Side-chain substitutions in a minibinder against bacterial ribosomal protein uL24

The target is uL24, a protein of the bacterial large ribosomal subunit: MAARIRKGDEVVVISGSDKGKKGKILAIFAEDGKVVVEGVNVKKRHRKATQQSEGAIISKEAPLHACKVMPVDPKTGKGTRVSFKSENGKAVKDAKGQPIRLAKSGETIPYAARETAVAAKEA

The starting design is a helical minibinder of 79 residues: SSPAARIIERAKRRYEAELDRLEVDGDGLREFYALLGRMADYLDGEPEDDPPLSPEEFEREMRRLLRRERAKLRARRAA

Predicted starting complex, target first:
């Protein structure tokens, strides 16, 4: 249940056409299990004009499945598995009540953009 | 949530726990997420550079991966 990734996290793409790219999570679409990552899965929306010259190319990040990304270890800069710090079988939480996320290196993965509104209660 | 999203999330949660117990890391973990991505491509019907995997093919590849990782762990603990 603890969220492995959050908006603002640095992630690396580990499969597909954008493999190896890094970026920050701009949005999470929990219903679809997808995320939007800055600079990743950029689609060039070619508006084909049939003669009217509205053929603008618009580049925008499209959602991709969350399983295609891994959080970046802030110490090594590589994709890492996330674990949650625990003591005596209980999650250790920071001053804001959030679980402490650990990279494989032992480095804490910080939460970004904490001032963003908390996600609505899951229905 | 979409049926595809639920299928992927269920598989992810199930196999992450098994990979934890097997102390899988590095290449094995990346391989696991790559398999998930290929199944996701199948469920969305979107071709990518890597061939999509049906859920059946995904399960077959996962059994192969787990067998390999169990053998690695057993070899590390042969003492």
């Amino acid at each position: 249940m603890a969220a492995r990734i959050r908006k603002g996290d640095e992630v690396v793409v580990i499969s597909g056409s954008d493999k190896g790219k890094k970026g920050k999570i701009l949005a999470i679409f929990a219903e679809d299990g997808k995320v939007v990552v800055e600079g990743v899965n950029v689609k060039k929306r070619h508006r084909k004009a049939t003669q009217q010259s509205e053929g603008a190319i618009i580049s925008k990040e499209a959602p991709l499945h969350a399983c295609k990304v891994m959080p970046v270890d802030p110490k090594t800069g590589k994709g890492t598995r996330v674990s949650f710090k625990s003591e005596n079988g209980k999650a250790v939480k920071d001053a804001k009540g959030q679980p402490i996320r650990l990279a494989k290196s032992g480095e804490t993965i910080p939460y970004a953009a904490r001032e963003t509104a908390v996600a609505a209660k899951e229905a | 949530s979409s049926p595809a999203a639920r299928i992927i999330e269920r598989a992810k949660r199930r196999y992450e726990a098994e990979l934890d117990r097997l102390e899988v890391d590095g290449d094995g973990l990346r391989e696991f997420y790559a398999l998930l991505g290929r199944m996701a491509d199948y469920l969305d019907g979107e071709p990518e550079d890597d061939p999509p995997l049906s859920p059946e093919e995904f399960e077959r590849e996962m059994r192969r991966l787990l067998r390999r990782e169990r053998a690695k762990l057993r070899a590390r603990r042969a003492a």

The site on the target combines a nonpolar patch, formed by Ile14, Cys67 and Met70, with His65 and several basic side chains. The binder covers the patch with its first two helices, while its Asp20, Asp41 and Asp44 pair with target Arg81, Lys68 and Lys34, respectively. Nothing here is measured experimentally; structures and binding effects alike are computational predictions. Each design is built on the template, meaning the best design so far, and compared with it.

1. D25Y/G37N changes two binder residues in glancing contact with the target: loop residue Asp25, near target Lys104, and Gly37 in helix 2, near target Ser15, Cys67 and Lys68. Placed in the starting template, the pair is predicted to be unfavorable to binding. The variant cannot be positioned reliably on the target, so its contacts are unknown. Asparagine may crowd a spot where glycine lets the helix approach closely, but the tyrosine could also be responsible.

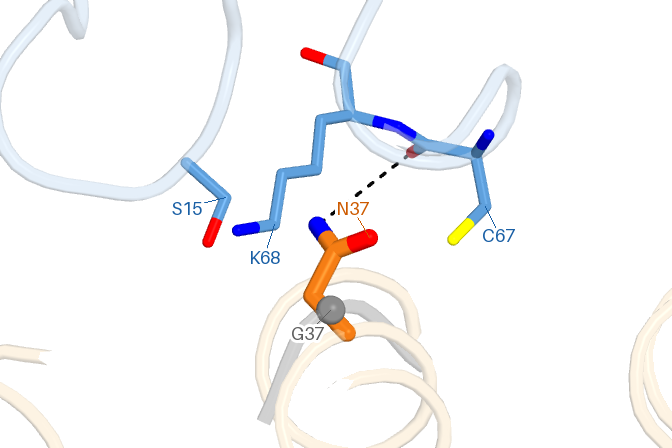
G37N is shown beside target Ser15, Cys67 and Lys68, with the old residue in gray, the new one in orange and the target's residues in blue. Here and below, any dashes link polar atoms that lie close in one sampled model; some don't hold up in repeat predictions, and the text doesn't count them.

2. V24A/E48D shortens two binder loop residues. Val24 grazes target Arg81, and Glu48 hydrogen-bonds to target Ser17. Against the template, predicted binding is far stronger, and both substitutions are carried forward. Ala24 makes no lasting contact, whereas Asp48 sits against target Gly16 and Ser17, hydrogen-bonds to the serine's backbone and side chain, and forms a salt bridge with target Lys68. The shorter acid appears to fit this loop well, although the gain could equally come from trimming the valine.

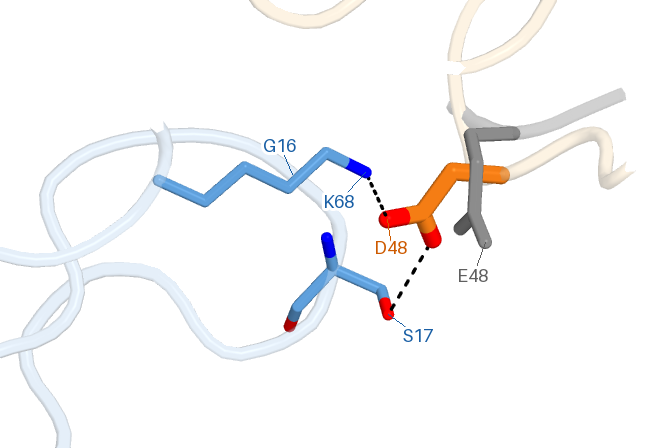
E48D is shown with target Gly16, Ser17 and Lys68.

3. R13I/D48G replaces Arg13 in helix 1, which has no stable partner on the target, and removes the Asp48 side chain that engages target Gly16, Ser17 and Lys68. After these substitutions, the binder is predicted to hold the target more tightly, and this design becomes the template. Neither Ile13 nor Gly48 makes a persistent contact, so the interface does not explain the gain. Losing a positive charge may help against a basic target, and the Asp48 contacts look dispensable.

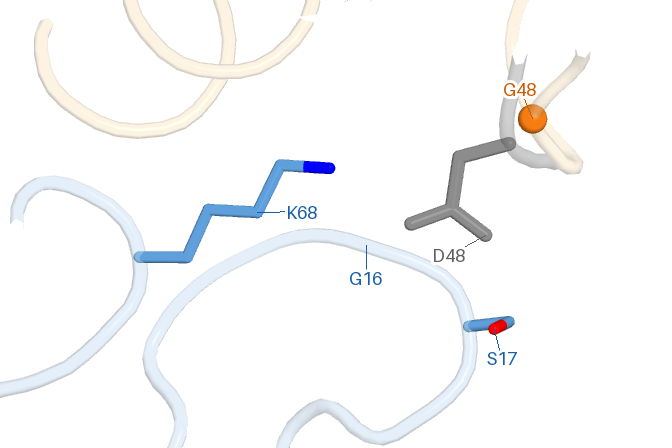
D48G is shown with target Gly16, Ser17 and Lys68.

4. D20E/L29Y alters two neighbors of target Arg81: Asp20 in helix 1 forms a salt bridge with it, and Leu29 in helix 2 just brushes it. The pair leaves predicted affinity much lower, and the template stands. Glu20 keeps the salt bridge, and Tyr29 both lies against the arginine and hydrogen-bonds to it, so the contacts give no obvious reason for the loss. Perhaps two enlarged side chains are hard to accommodate around the same partner.

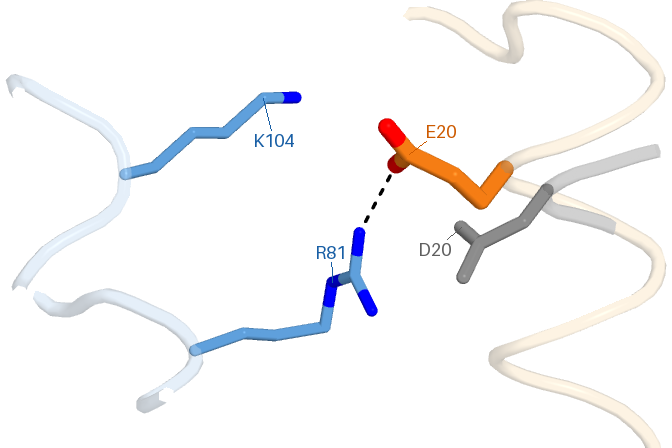
D20E is shown with target Arg81 and Lys104.

5. K12R/L29Y/G48D changes Lys12 in helix 1 and Gly48 in the loop, neither in steady contact with the target, along with Leu29 at the edge of target Arg81. In the template, the combination seems favorable to predicted binding, and all three substitutions are kept. Tyr29 rests against target Arg81 and Lys104, Asp48 regains its bonds to target Ser17 and Lys68, and Arg12 lies near the like-charged target Arg4. Elsewhere, the backbone of binder Ala24 hydrogen-bonds to target Lys104, and binder Arg30 settles onto target Ile14 and Met70 as binder Tyr33 leaves that isoleucine. An aromatic ring can suit the long stems of basic side chains, though its share of the gain is not isolated. The result does suggest that tyrosine alone does not account for the loss in design 4.

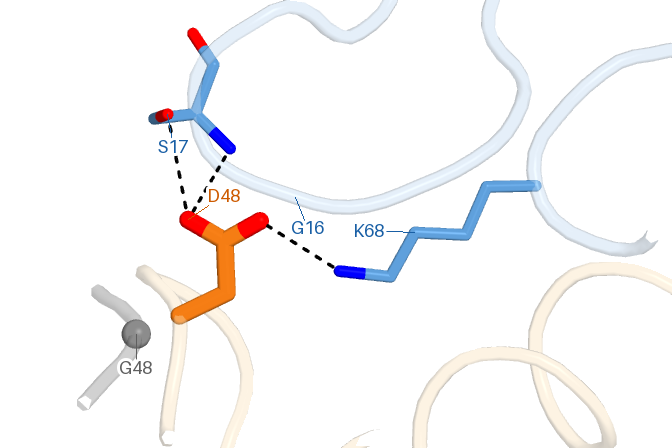
G48D is shown with target Gly16, Ser17 and Lys68.

6. I8V/L36G trims two nonpolar binder residues. Ile8 in helix 1 lies against target His65 and Cys67, and Leu36 in helix 2 meets the same cysteine. Compared with the template, computed binding is weaker, and the pair is dropped. Val8 still reaches the cysteine but loses the histidine, while Gly36 hardly meets the cysteine at all. Thinner packing is the likely cost, and glycine may also destabilize the helix.

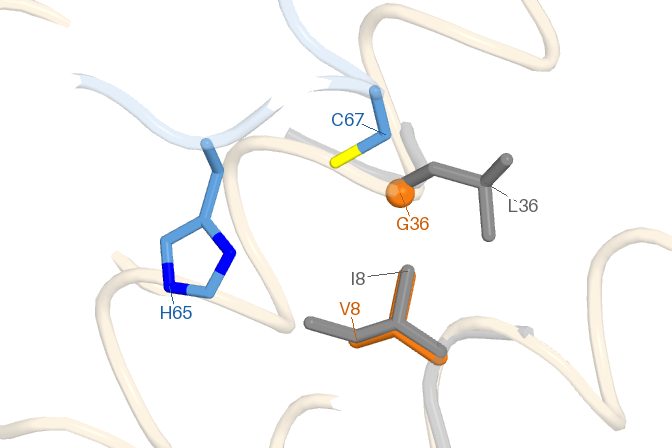
I8V and L36G are shown with target His65 and Cys67.

7. I8M/D50E replaces Ile8, on target His65 and Cys67, and lengthens loop residue Asp50, which hydrogen-bonds to the backbone of target Gly16. The resulting binder is expected to hold on more loosely than the template, which stays in place. Glu50 preserves the hydrogen bond, but Met8 touches only the cysteine. As with valine, the histidine contact disappears, suggesting that isoleucine's shape matters here beyond its being nonpolar.

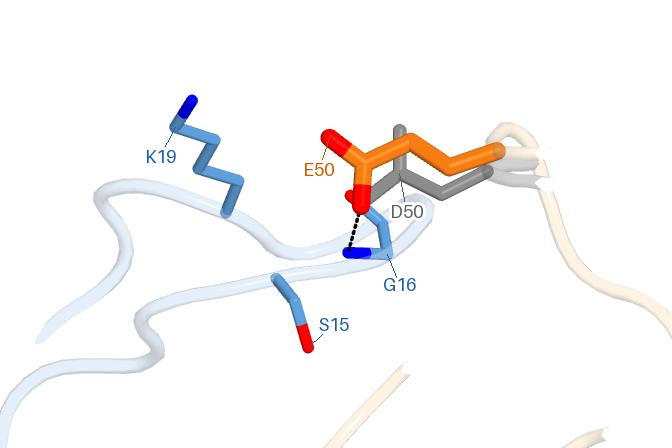
D50E is shown with target Ser15, Gly16 and Lys19.

8. E9Q/A24W neutralizes Glu9 in helix 1, which has no regular target contact, and enlarges Ala24, whose backbone bonds to target Lys104. These substitutions leave modelled affinity far lower and are not kept. Gln9 remains unengaged, and Trp24 keeps the backbone bond without adding any packing. Meanwhile binder Glu16 loses its packing and salt bridge with target Arg81, and binder Tyr29 trades target Lys104 for Met70. The bulky indole may disturb this corner of the interface, though the lost negative charge could contribute.

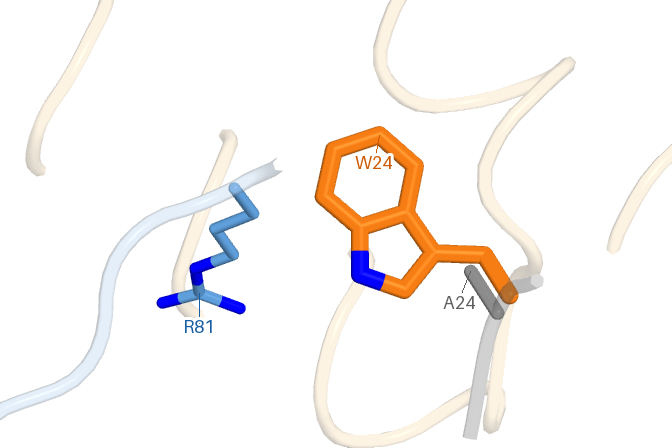
A24W is shown with target Arg81.

9. Y29N/D41H changes two residues of helix 2: Tyr29, which lies on target Arg81 and Lys104, and Asp41, which pairs with target Lys68. In the template, they are predicted to be strongly unfavorable to binding, and neither is retained. No dependable model of the complex emerges. Giving up both an aromatic surface and a charge pair is a plausible cause, but their costs cannot be separated.

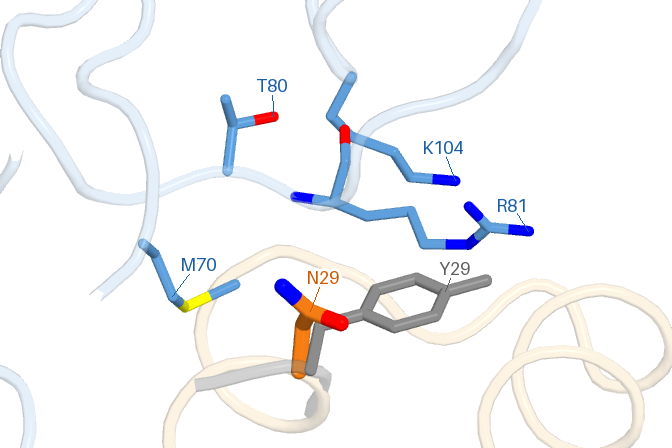
Y29N is shown with target Met70, Thr80, Arg81 and Lys104, with the variant superimposed on the template's pose.

10. D48G/E56A removes the Asp48 side chain from target Gly16, Ser17 and Lys68, and shortens Glu56 in helix 3, which has no consistent target contact. Predicted binding is about equivalent to the template's, so the template is unchanged. Neither new residue engages the target. Binder Asp49 now lies against target Gly16, while binder Asp50 loses its hydrogen bond there. Taken with design 3, this suggests that the acidic loop can adjust to the absence of Asp48, however convincing that residue's contacts look.

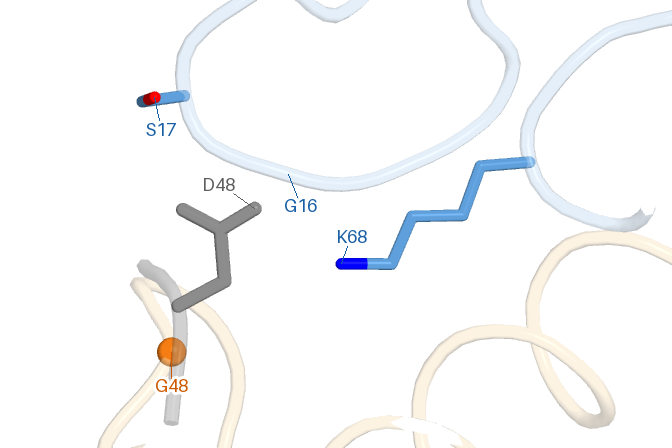
D48G is shown beside target Gly16, Ser17 and Lys68.

11. A5F/A34N/D50E enlarges three binder residues. Ala5 in helix 1 touches target Asp32, Ala34 in helix 2 skims target Ile14 and Ser15, and Asp50 bonds to the backbone of target Gly16. Afterward the binder is predicted to hold on about as tightly as the template, and the substitutions are not adopted. Phe5 spreads over target Glu31, Asp32 and Gly33, Asn34 hydrogen-bonds to the backbone of target Ile14, and Glu50 adds a salt bridge to target Lys19. However, binder Ser1 and Ser2 lose contacts with target Glu31, and binder Arg30 leaves target Ile14. These losses, and the cost of stripping water from polar groups, may cancel the gains.

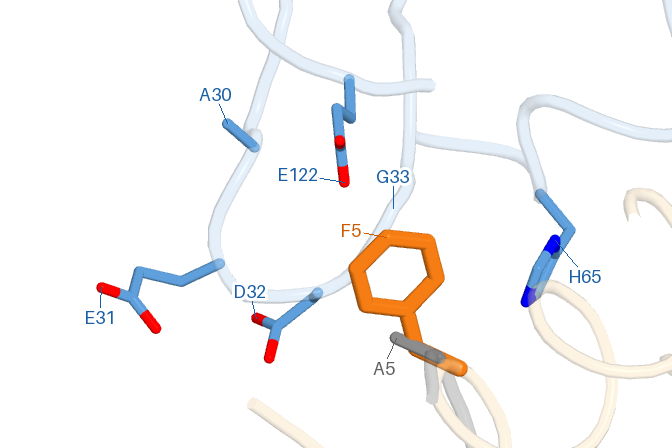
A5F is shown with nearby target residues, including Glu31, Asp32 and Gly33.

12. R30T/D41Y replaces two charged residues of helix 2. Arg30 stretches across target Ile14, Met70, Lys78 and Gly79 and hydrogen-bonds to the glycine's backbone, while Asp41 pairs with target Lys68. The substitutions leave computed affinity much lower, and the template stands. Thr30 reaches only the isoleucine, and Tyr41 finds no stable partner. A new salt bridge from binder Glu46 to target Lys34 apparently cannot make up for the shorter reach and the lost charge pair.

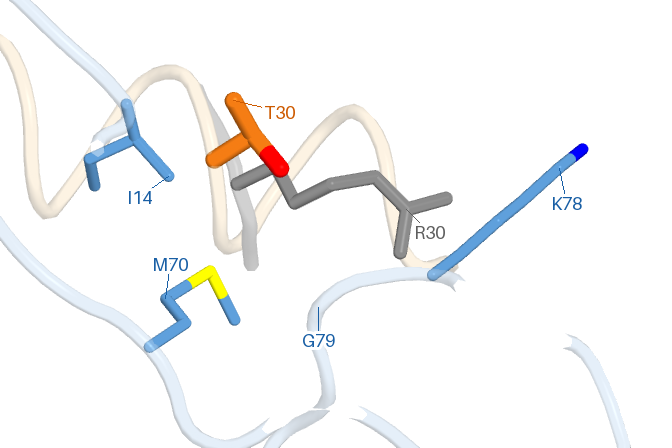
R30T is shown with target Ile14, Met70, Lys78 and Gly79.

13. A5Q/R30N puts amides in place of Ala5, on target Asp32, and Arg30, which spans target Ile14, Met70, Lys78 and Gly79. The pair seems highly unfavorable to predicted binding and is set aside. Gln5 lies against target Gly33, Asn30 only grazes target Lys19, and binder Ala24 and Tyr29 both lose target Lys104. Asp41 is unchanged this time, which strengthens the inference that arginine's long stem and hydrogen-bonding tip matter, even beside the positive charge of target Lys78.

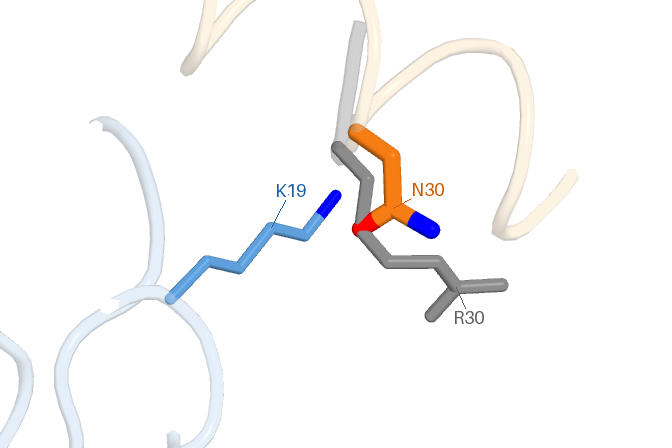
R30N is shown with target Lys19, with the template binder superimposed on the variant's pose.

14. D20E/Y29N lengthens Asp20, a salt-bridge partner of target Arg81, and takes the Tyr29 ring off target Arg81 and Lys104. Against the template, modelled binding is far weaker, and neither substitution is kept. Glu20 retains the bridge, and Asn29 touches and hydrogen-bonds to the arginine but misses the lysine. Binder Glu16 also loses its salt bridge to that arginine. As in design 4, an added hydrogen bond accompanies a poorer result, so the precise arrangement around target Arg81 may count for more.

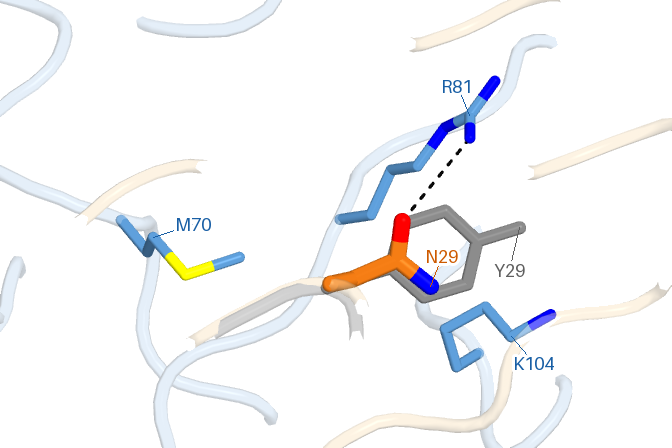
Y29N is shown with target Met70, Arg81 and Lys104.

15. I8V/E9L changes adjacent residues in helix 1: Ile8, against target His65 and Cys67, and the unengaged Glu9. With these, the binder is predicted to hold the target more loosely, and the template remains. Val8 makes only slight contact with the cysteine, as does Leu9 with target Ala123. Poorer packing at binder position 8 would agree with designs 6 and 7, although removing an acid may also matter.

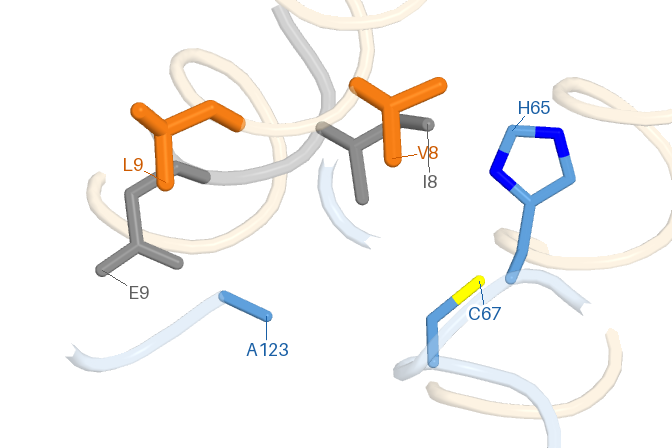
I8V and E9L are shown with target His65, Cys67 and Ala123.

16. E16L/Y29M replaces Glu16 in helix 1, which lies along target Arg81 and pairs with its charge, and Tyr29, on target Arg81 and Lys104. It would seem that the pair leaves predicted affinity far lower, and it is not carried forward. Leu16 keeps the packing but cannot form a salt bridge, Met29 scarcely reaches the arginine, and binder Arg30 comes off target Ile14 and Met70. Nonpolar bulk alone appears to be a poor replacement for an acid and an aromatic ring here.

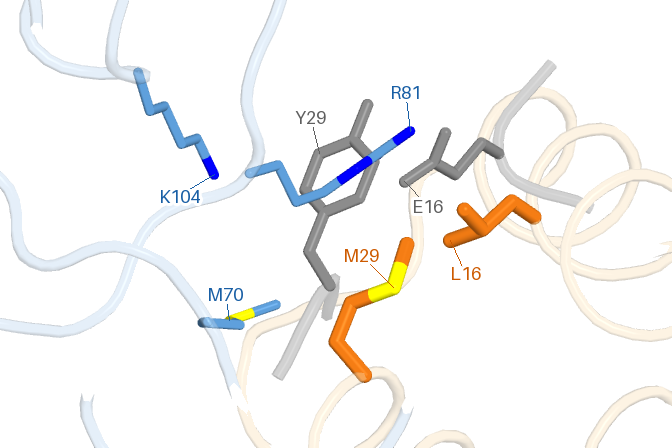
E16L and Y29M are shown with target Met70, Arg81 and Lys104.

The best overall is design 5, which differs from the start by K12R/R13I/V24A/L29Y/E48D and is predicted to bind far more strongly, with a confidently modelled interface: SSPAARIIERARIRYEAELDRLEADGDGYREFYALLGRMADYLDGEPDDDPPLSPEEFEREMRRLLRRERAKLRARRAA

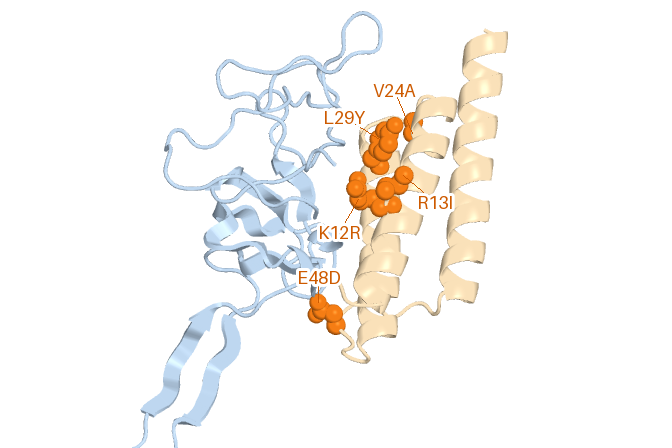
The final complex is shown with the target in pale blue, the binder in pale orange and the side chains that differ from the start as orange spheres.

Because the substitutions come in groups, the preference at any single position is an inference. Around target Arg81 and Lys104, the predictions favor a binder with the acids Glu16 and Asp20, an aromatic Tyr29 and a small residue at position 24. Across target Ile14, Met70 and Gly79 they favor the long reach of Arg30, and opposite target Lys68, the negative charge of Asp41. At target His65 and Cys67 they favor full nonpolar packing, supplied by Ile8 with Leu36 alongside. Binder Tyr33, Ala40 and Asp44 also line the interface but are never varied, while the acidic loop at positions 48 to 50 looks comparatively tolerant.

The predictions disfavor designs that shorten binder Arg30, replace Ile8, Tyr29 or Asp41, neutralize Glu16, lengthen Asp20, or add bulk at positions 24 or 37. Extra contacts at the rim bring no clear predicted benefit. What they favor is close packing over the target's nonpolar patch, with acids of suitable length facing the basic residues around it.